# Mutating an antibody Fv against an actinomycete carrier domain

An arginine on one of the target's helices faced the antibody's heavy chain, where it lay against an isoleucine, paired with a glutamate and offered its backbone to a lysine. The target was a carrier domain-containing protein from Actinomycetes, and the binder was an Fv.

Target sequence: MTELDDTASVVLNTLSEVLGKPIGELRAREALATHGWDSLSSLEALSRLESRLAVTLDLRAYHAAHTVTALIDLVAAAATSNAGAGRRG

Starting design: VH: QVQLVQSGAEVKKPGSSVKVSCKASGGTFSKYIYSWVRQAPGQGLEYLGEVDPKKDIINYNKKFKGRVTITADKSTSTAYMELSSLRSEDTAVYYCARFDYPDDDDEPDYIYWGQGTMVTVSS VL: DVVMTQSPLSLPVTLGQPASISCRSSQSLLDSKGKSYLNWFQQRPGQSPRRLIYKASTRDSGVPDRFSGSGSGTDFTLKISRVEAEDVGVYYCMQDFLLPLTFGQGTKLEIK

In silico complex, binder last:
């Protein structure tokens, strides 16, 4: 699946679209809260990520992720498991 | 003084691989993002991907899906780009670039380029 | 991917006259603070690219003030108020809002 080779870009682009922030700013500041991350943007991002990557994310881990890197790691792990199992989200 | 010094020119056969290095000096290597851009003769610029050595995040242009591997070695302050399954269309100059995106919104952005590495793919 | 379209692709200019290069993106490059993430690069023959403008209108360090950038959102312009012999080369726009980073096709500026 093409999504497995570039999960980090999908996460960064999704955050960029939802938060109205360029990629460089997201990489410069790790803490999601500094970009206006709230319950609404979190839900919008979750919906887009699960749809674009055809995965189901662990919601406890998702809500515990407070940095851009933590989100990338979480989504990458889910995408790898899904590709290996042929899972449907 | 920031410098990005790339490895020398290479001549490769179709189907083989090439690995280009980009040694950085000036500043703390892992603080910055290293990107790879190529330019075929007489053609425009094309982004391949990038690495953030501190966060171990790598982004690829999906156009090169599965053929590009980008890595960084913090101990030698060197970024690498490897392109596999080479074709004649991969003949290009390959550039590394360092993009400095400041933490502070009011600080200027910086960009530094390597000198380029010519990779020629011919039978 | 964000498609960047430049015009013209070839630009012969008389020395000392103005030049203008257009760049259009397939989607907005505007952030929530009203900044547009559009860059202009100059590439002289045999050289690495050199950035002239970033964030649509901010001149990079050491770039002569005869170069200026304008535009917002999807439509951008690079202007050279008086073309000098050293300005010969290819000019590229590039967006750095979304991944992958994407470039326009380039505009070859020549002295006629």
């Amino acid at each position: 699946m093409t999504e497995l080779d570039d999960t980090a870009s999908v996460v960064l682009n999704t955050l960029s679209e939802v938060l109205g922030k360029p990629i460089g700013e997201l990489r410069a500041r790790e803490a999601l809260a500094t970009h206006g991350w709230d319950s609404l943007s979190s839900l919008e991002a979750l919906s887009r990520l699960e749809s674009r990557l055809a995965v189901t994310l662990d919601l406890r881990a998702y809500h515990a992720a407070h940095t851009v890197t933590a989100l990338i790691d979480l989504v990458a792990a889910a995408a790898t498991s899904n590709a290996g199992a042929g899972r449907r989200g | 003084q920031v410098q990005l010094v790339q490895s020398g020119a290479e001549v490769k056969k179709p189907g083989s691989s090439v690995k280009v290095s980009c040694k950085a000096s000036g500043g703390t290597f892992s603080k910055y993002i290293y990107s790879w851009v190529r330019q075929a003769p007489g053609q425009g610029l094309e982004y391949l991907g990038e690495v953030d050595p501190k966060k171990d995040i790598i982004n690829y242009n999906k156009k090169f899906k599965g053929r590009v591997t980008i890595t960084a070695d913090k101990s030698t302050s060197t970024a690498y780009m490897e392109l596999s399954s080479l074709r004649s269309e991969d003949t290009a100059v390959y550039y590394c670039a360092r993009f400095d995106y400041p933490d502070d919104d009011d600080e200027p952005d910086y960009i530094y380029w390597g000198q380029g590495t010519m990779v020629t793919v011919s039978s | 991917d964000v498609v960047m379209t430049q015009s013209p692709l070839s630009l012969p200019v008389t020395l000392g006259q103005p030049a203008s290069i257009s760049c259009r993106s397939s989607q907005s490059l505007l952030d929530s603070k009203g900044k547009s993430y559009l860059n202009w690069f100059q590439q002289r023959p045999g050289q690495s690219p050199r950035r002239l403008i970033y964030k649509a209108s901010t001149r990079d360090s050491g770039v002569p003030d005869r170069f200026s950038g304008s535009g917002s959102g999807t439509d951008f312009t690079l202007k050279i108020s008086r073309v000098e012999a050293e300005d010969v080369g290819v000019y590229y726009c590039m967006q750095d809002f979304l991944l992958p980073l994407t470039f326009g096709q380039g505009t070859k500026l020549e002295i006629k």

All structures and outcomes here were computed, so each verdict came from a prediction and not from an assay. Binder residues are marked heavy or light and are numbered sequentially along each chain, without an antibody numbering scheme. Each mutant was made from the running best, initially the starting design, and compared with it.

## Heavy N59S and light D31T

Carrying heavy N59S and light D31T, the binder was predicted to attach less firmly. In CDR-H2, heavy N59 had hydrogen-bonded to the side chain and backbone of target S9, whereas the serine bonded to target R27. In CDR-L1, light T31 packed against target P22 and removed a negative charge near target E25. Losing the grip on target S9 may have outweighed that relief, but the mutations were not separated. Neither was kept.

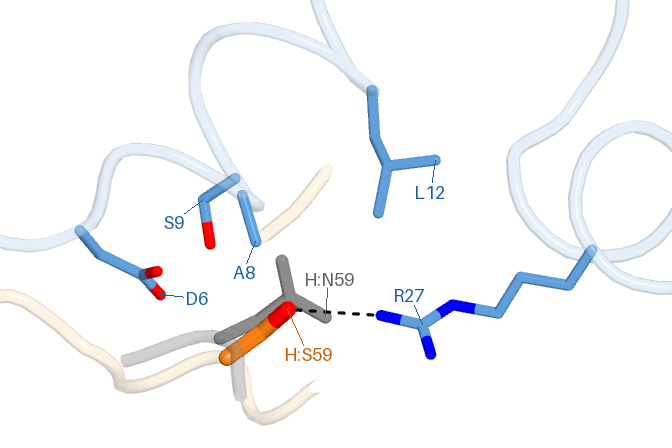
Heavy N59S, with the old side chain gray, the new one orange, and target residues including S9, L12 and R27 blue. In every panel, a dashed line is a polar contact in that particular model; the text counts only contacts that most of the models share.

## Light S32P

Predicted binding after light S32P was worse than that of the running best. This CDR-L1 serine had hydrogen-bonded to the backbone of target G20 through both its side chain and its main chain. Proline, which has neither a hydroxyl nor an amide hydrogen, only rested against target G20 and K21. The missing bonds probably explained the loss, and serine stayed.

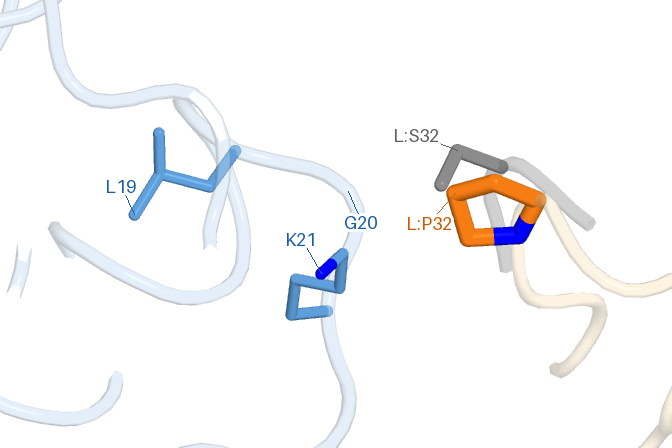
Light S32P beside target L19, G20 and K21.

## Heavy E50R

The heavy E50R mutant was predicted to bind far less tightly than the running best and was discarded. The CDR-H2 glutamate had formed a salt bridge with target R27. The mutant could not be placed reliably on the target, so its contacts were unknown, but setting one arginine against another would plausibly turn attraction into repulsion and crowding.

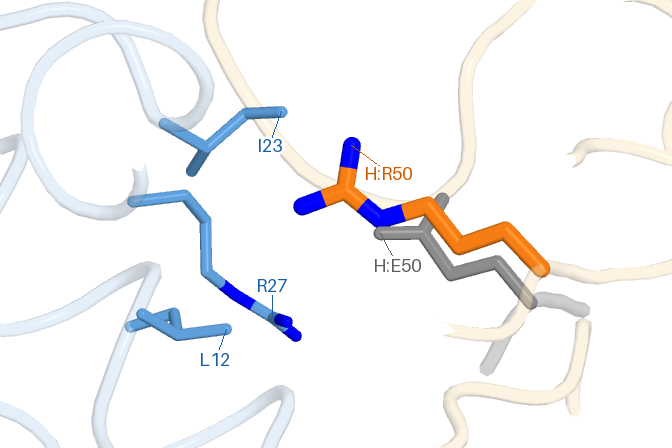
Heavy E50R with target L12, I23 and R27.

## Light D31E

With light D31E, the binder was expected to hold the target less firmly. The longer acid reached target P22 but remained near the like charge of target E25, and neighbouring light S32 lost its side-chain bond to the backbone of target G20. The extra length may have disturbed the seating of CDR-L1. Aspartate was retained.

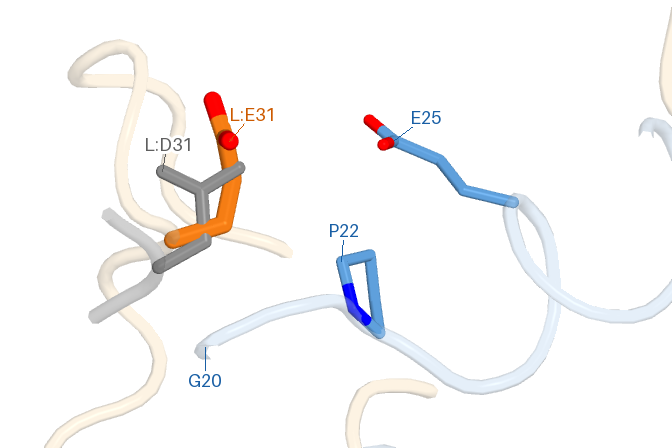
Light D31E near target G20, P22 and E25.

## Heavy Y101E

Computed binding after heavy Y101E was on par with that of the running best, which stayed unchanged. The CDR-H3 tyrosine had lain against target G24, while glutamate only grazed it. The ring's contact apparently contributed little.

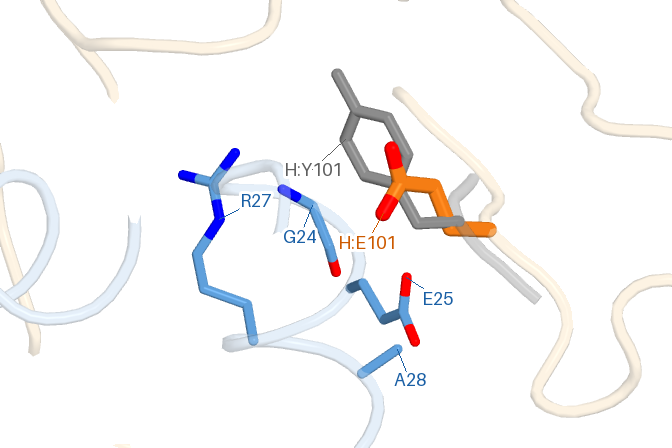
Heavy Y101E with target G24, E25, R27 and A28.

## Heavy I57M

The modelled complex with heavy I57M was less tightly bound, and the mutation was dropped. In CDR-H2, isoleucine had packed against target T69 and I72. Methionine kept target I72 but exchanged T69 for A8, suggesting that a flexible, unbranched side chain fitted this patch less well.

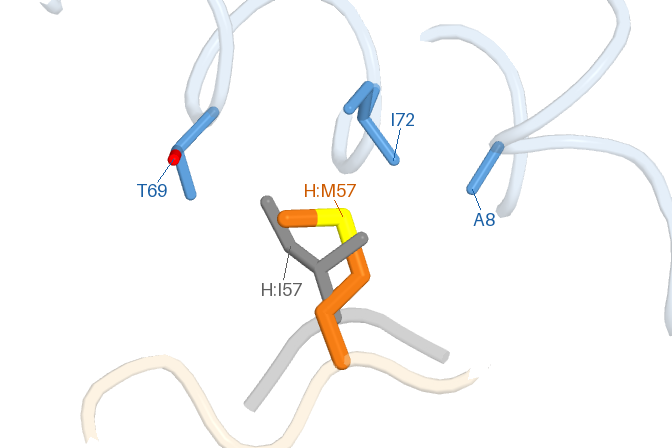
Heavy I57M among target A8, T69 and I72.

## Heavy E50L

Carrying heavy E50L, the binder was predicted to attach less firmly. Leucine gave up the salt bridge to target R27 and found no lasting contact of its own. Heavy S30, K31 and D52 picked up contacts with that arginine, while heavy N59 lost its bond to the backbone of target S9. The new contacts seemed a poor substitute for a charge pair, and glutamate stayed.

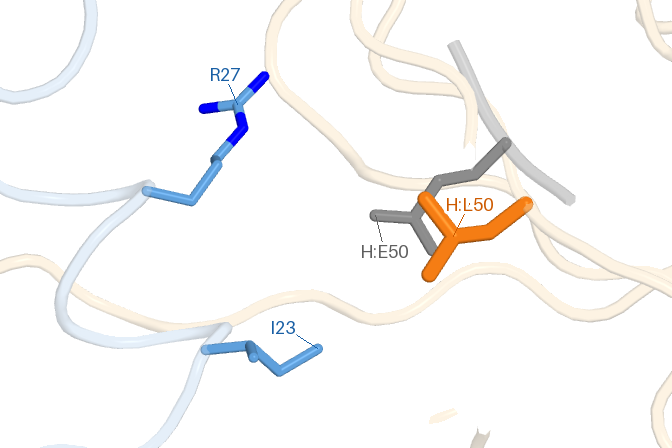
Heavy E50L with target I23 and R27.

## Heavy I57L and light L98F

After heavy I57L and light L98F, predicted binding matched that of the running best. Heavy L57 held target I72 but not T69. In CDR-L3, light F98 extended the leucine's contact with target N13 to S16 and E17, and elsewhere heavy D105 lost its salt bridge to target R29. The mutations could have been neutral or could have cancelled out, and neither was carried forward.

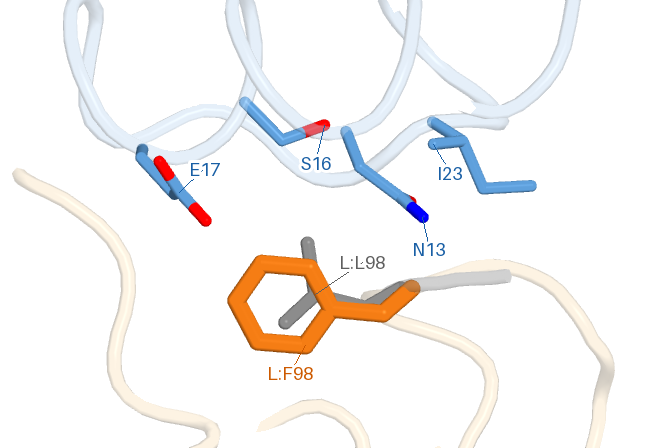
Light L98F with target N13, S16, E17 and I23.

## Heavy Y101G

The heavy Y101G mutant was computed to bind about as tightly as the running best and was not adopted. Contact with target G24 disappeared, heavy D104 replaced heavy D105 as the partner of target R29, and heavy N59 lost its bond to the backbone of target S9. Like the glutamate before it, glycine suggested that the ring was dispensable.

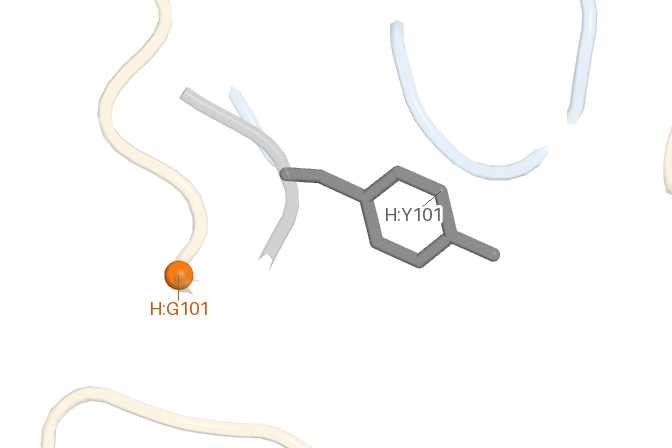
Heavy Y101G, with the old binder overlaid on the new pose and no target residue near enough to draw.

## Heavy I58D and light F97N

With heavy I58D and light F97N, the binder was expected to attach far less firmly, and both were rejected. Light F97 in CDR-L3 had packed against target K21 and P22 and made a main-chain bond with target I23. Heavy I58 in CDR-H2 had merely brushed target A8. The mutant had no trustworthy binding position. Loss of the aromatic packing was a plausible cause, though the new heavy-chain charge could also have mattered.

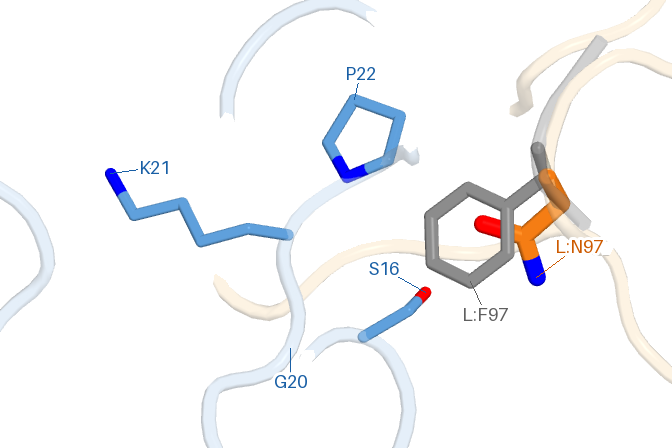
Light F97N with target S16, G20, K21 and P22.

## Light S32N

Predicted binding after light S32N was better, and this mutant became the running best. Asparagine preserved the packing and main-chain bond with target G20, while its side chain bonded to the backbone of target L19 in place of G20. The longer polar group may have reached this stretch of backbone more comfortably. The gain came despite the loss of the salt bridge between heavy D105 and target R29.

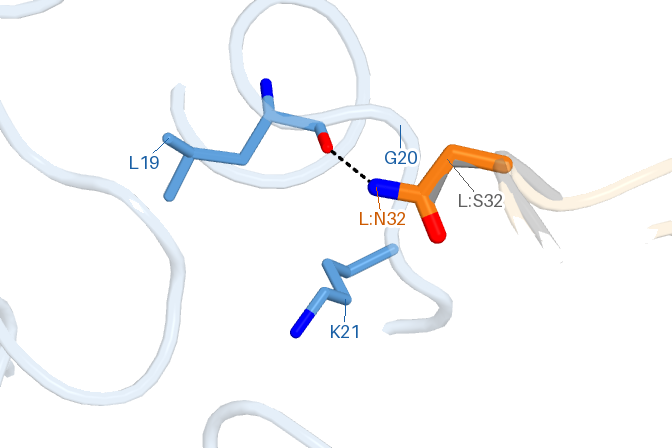
Light S32N beside target L19, G20 and K21.

## Heavy N59R and heavy D103Y

The complex carrying heavy N59R and heavy D103Y was modelled as far less tightly bound, so neither was kept. Heavy R59 traded the hydrogen bonds with target S9 for packing against target A8 and L12, bringing a positive charge near target R27. Heavy I57 also lost target I72. In CDR-H3, heavy Y103 lay against target R29 and bonded to it through the binder's backbone, where aspartate had hardly made contact. The new arginine looked the likelier cause, but was not tested alone.

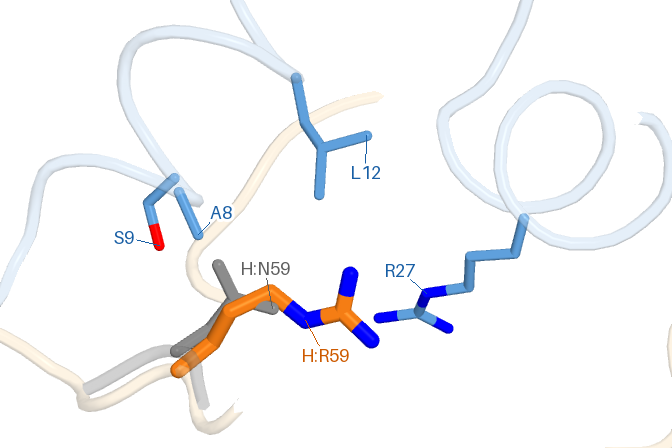
Heavy N59R among target A8, S9, L12 and R27.

## Light L98F

Carrying light L98F as its only new mutation, the binder was predicted to attach with about equal firmness. The ring again added target S16 and E17 to the contact with N13. Covering more of this polar helix face seemed to offer little to a hydrophobic group, and leucine stayed.

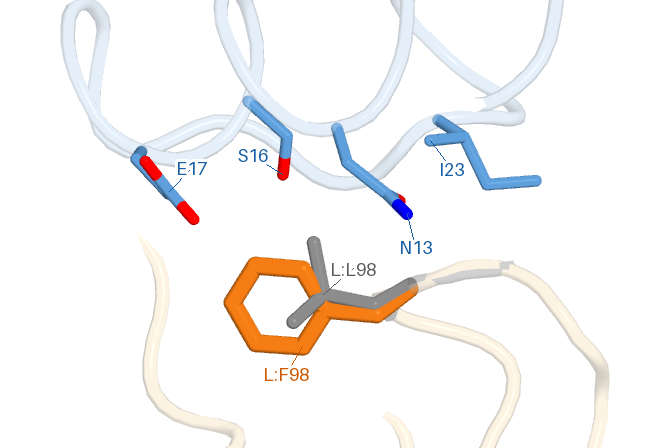
Light L98F against target N13, S16 and E17.

## Heavy D103E and light D96T

Computed binding after heavy D103E and light D96T was better than that of the running best, and both were carried forward. Heavy E103 made a backbone hydrogen bond to target R29, which the aspartate had only skimmed. Light position 96 in CDR-L3 remained at the fringe of target P22 and I23, but the backbone of adjacent light F97 gained a bond to target S16. Light K33 also no longer sat near the like charge of target R29. The credit could not be divided between the mutations.

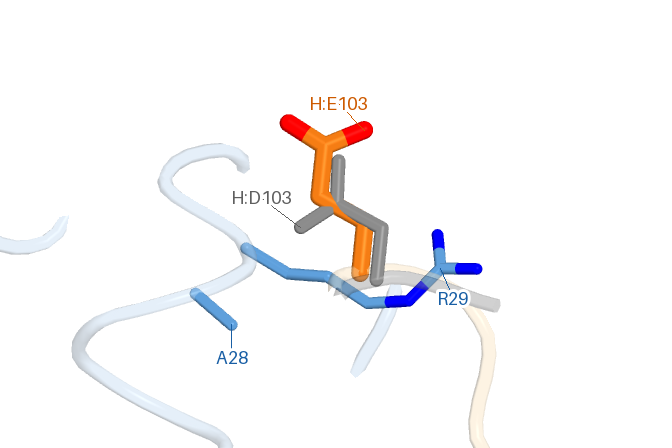
Heavy D103E beside target A28 and R29.

## Light L98F alongside light T96

On the updated background, the light L98F mutant was predicted to bind as tightly as the running best and was set aside. Phenylalanine once more spread from target N13 to S16 and E17, while light F97 lost its backbone bond to target S16. A wider footprint again brought no net benefit.

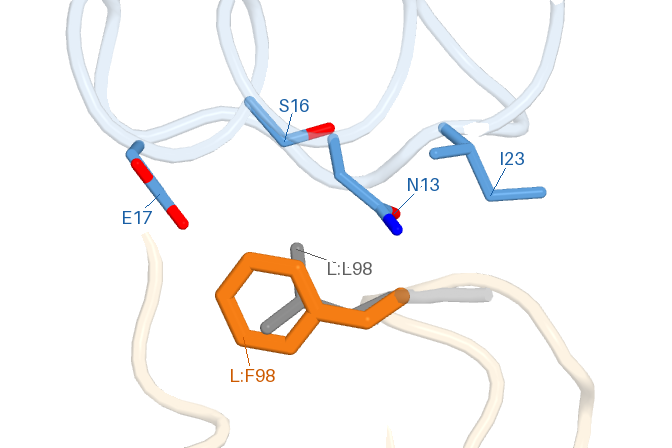
Light L98F near target N13, S16, E17 and I23.

## Heavy E50D

With heavy E50D, the binder was expected to attach more firmly, and the mutant became the running best. Aspartate kept the salt bridge to target R27, while light F97 lost its bond to target S16. The contacts alone did not explain the gain. The shorter acid may have held the arginine with better geometry or less loss of flexibility.

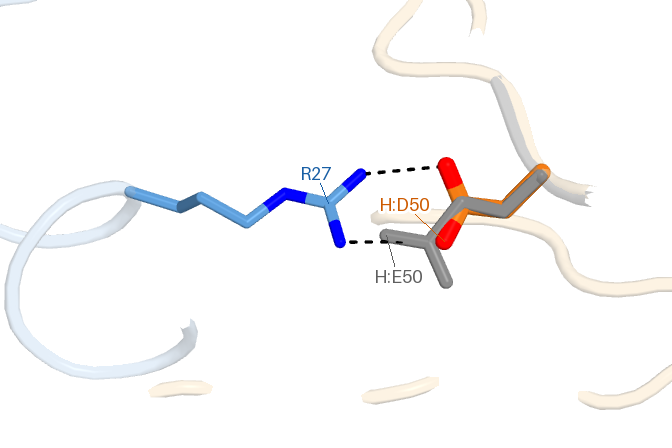
Heavy E50D facing target R27.

## Heavy K55Y

Modelled binding after heavy K55Y was level with that of the running best, so lysine stayed. This CDR-H2 lysine had formed a salt bridge with target E30 and bonded to the backbone of target R27. Tyrosine lost those bonds but still lay against target E30 and reached T69. Either the added packing compensated or the polar contacts had been worth little.

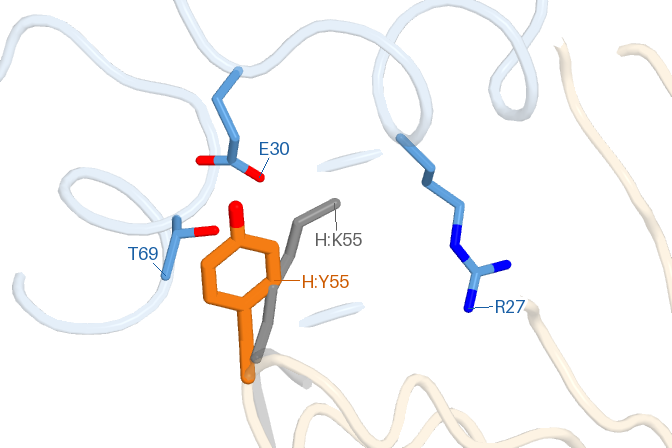
Heavy K55Y with target R27, E30 and T69.

## Heavy K55E and light L99T

The mutant with heavy K55E and light L99T was predicted to bind less tightly and was not kept. Heavy E55 replaced the salt bridge to target E30 with a like charge, and heavy D52 also came near that acid. The lysine's bond to target R27 vanished, although the heavy I57 backbone gained one. In CDR-L3, light T99 kept the contacts with target S9 and N13 but lost I23. Repulsion, reduced hydrophobic packing or both could have been responsible.

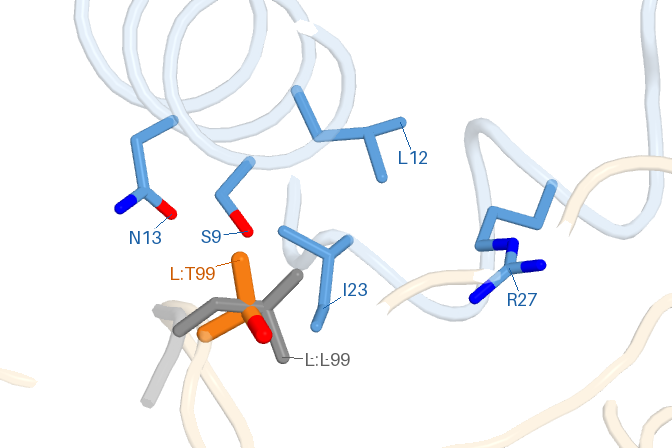
Light L99T with target S9, L12, N13 and I23.

## The design with light S32N and D96T and heavy E50D and D103E

The best design overall came from the heavy E50D step and also carried light S32N, light D96T and heavy D103E. It was predicted to bind far better than the start, with a confidently modelled interface.

Final design: VH: QVQLVQSGAEVKKPGSSVKVSCKASGGTFSKYIYSWVRQAPGQGLEYLGDVDPKKDIINYNKKFKGRVTITADKSTSTAYMELSSLRSEDTAVYYCARFDYPEDDDEPDYIYWGQGTMVTVSS VL: DVVMTQSPLSLPVTLGQPASISCRSSQSLLDNKGKSYLNWFQQRPGQSPRRLIYKASTRDSGVPDRFSGSGSGTDFTLKISRVEAEDVGVYYCMQTFLLPLTFGQGTKLEIK

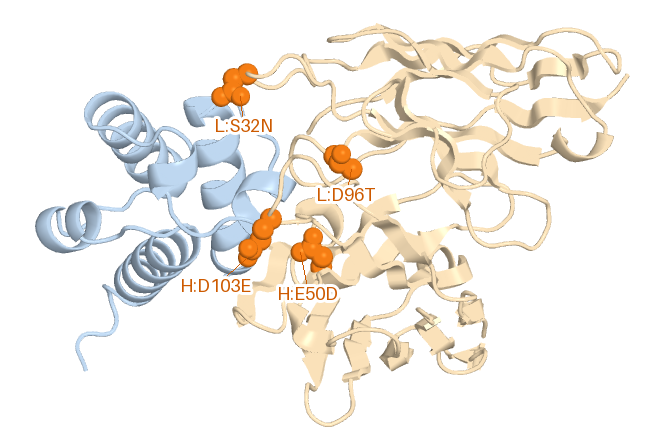
The whole final complex, with the target pale blue, the binder pale orange and side chains that differ from the start as orange spheres.

## What the predictions favored

The predictions favored an acid at heavy 50 to meet target R27, with aspartate ahead of glutamate. Leucine there was worse and arginine far worse. Nearby, they favored a branched hydrophobic residue at heavy 57 against target I72. Asparagine at heavy 59, bonded to target S9, also seemed worth keeping, although it was only replaced in double mutants.

On the light chain, they favored a hydrogen-bond donor at position 32 for the backbone of target L19 and G20, with asparagine ahead of serine and proline behind both. Light 31 did better as aspartate than as glutamate. Double mutants gave less certain support for aromatic light F97 over target K21 and P22, and for hydrophobic light L99 against target I23. Heavy E103 and light T96 were favored as a pair.

Heavy 101 tolerated losing its ring, heavy 55 accepted tyrosine, and extra bulk at light 98 added nothing. The changes to avoid appeared to be a positive charge beside target R27, a negative charge beside target E30, and the loss of hydrogen bonds or hydrophobic packing along target L19 to I23.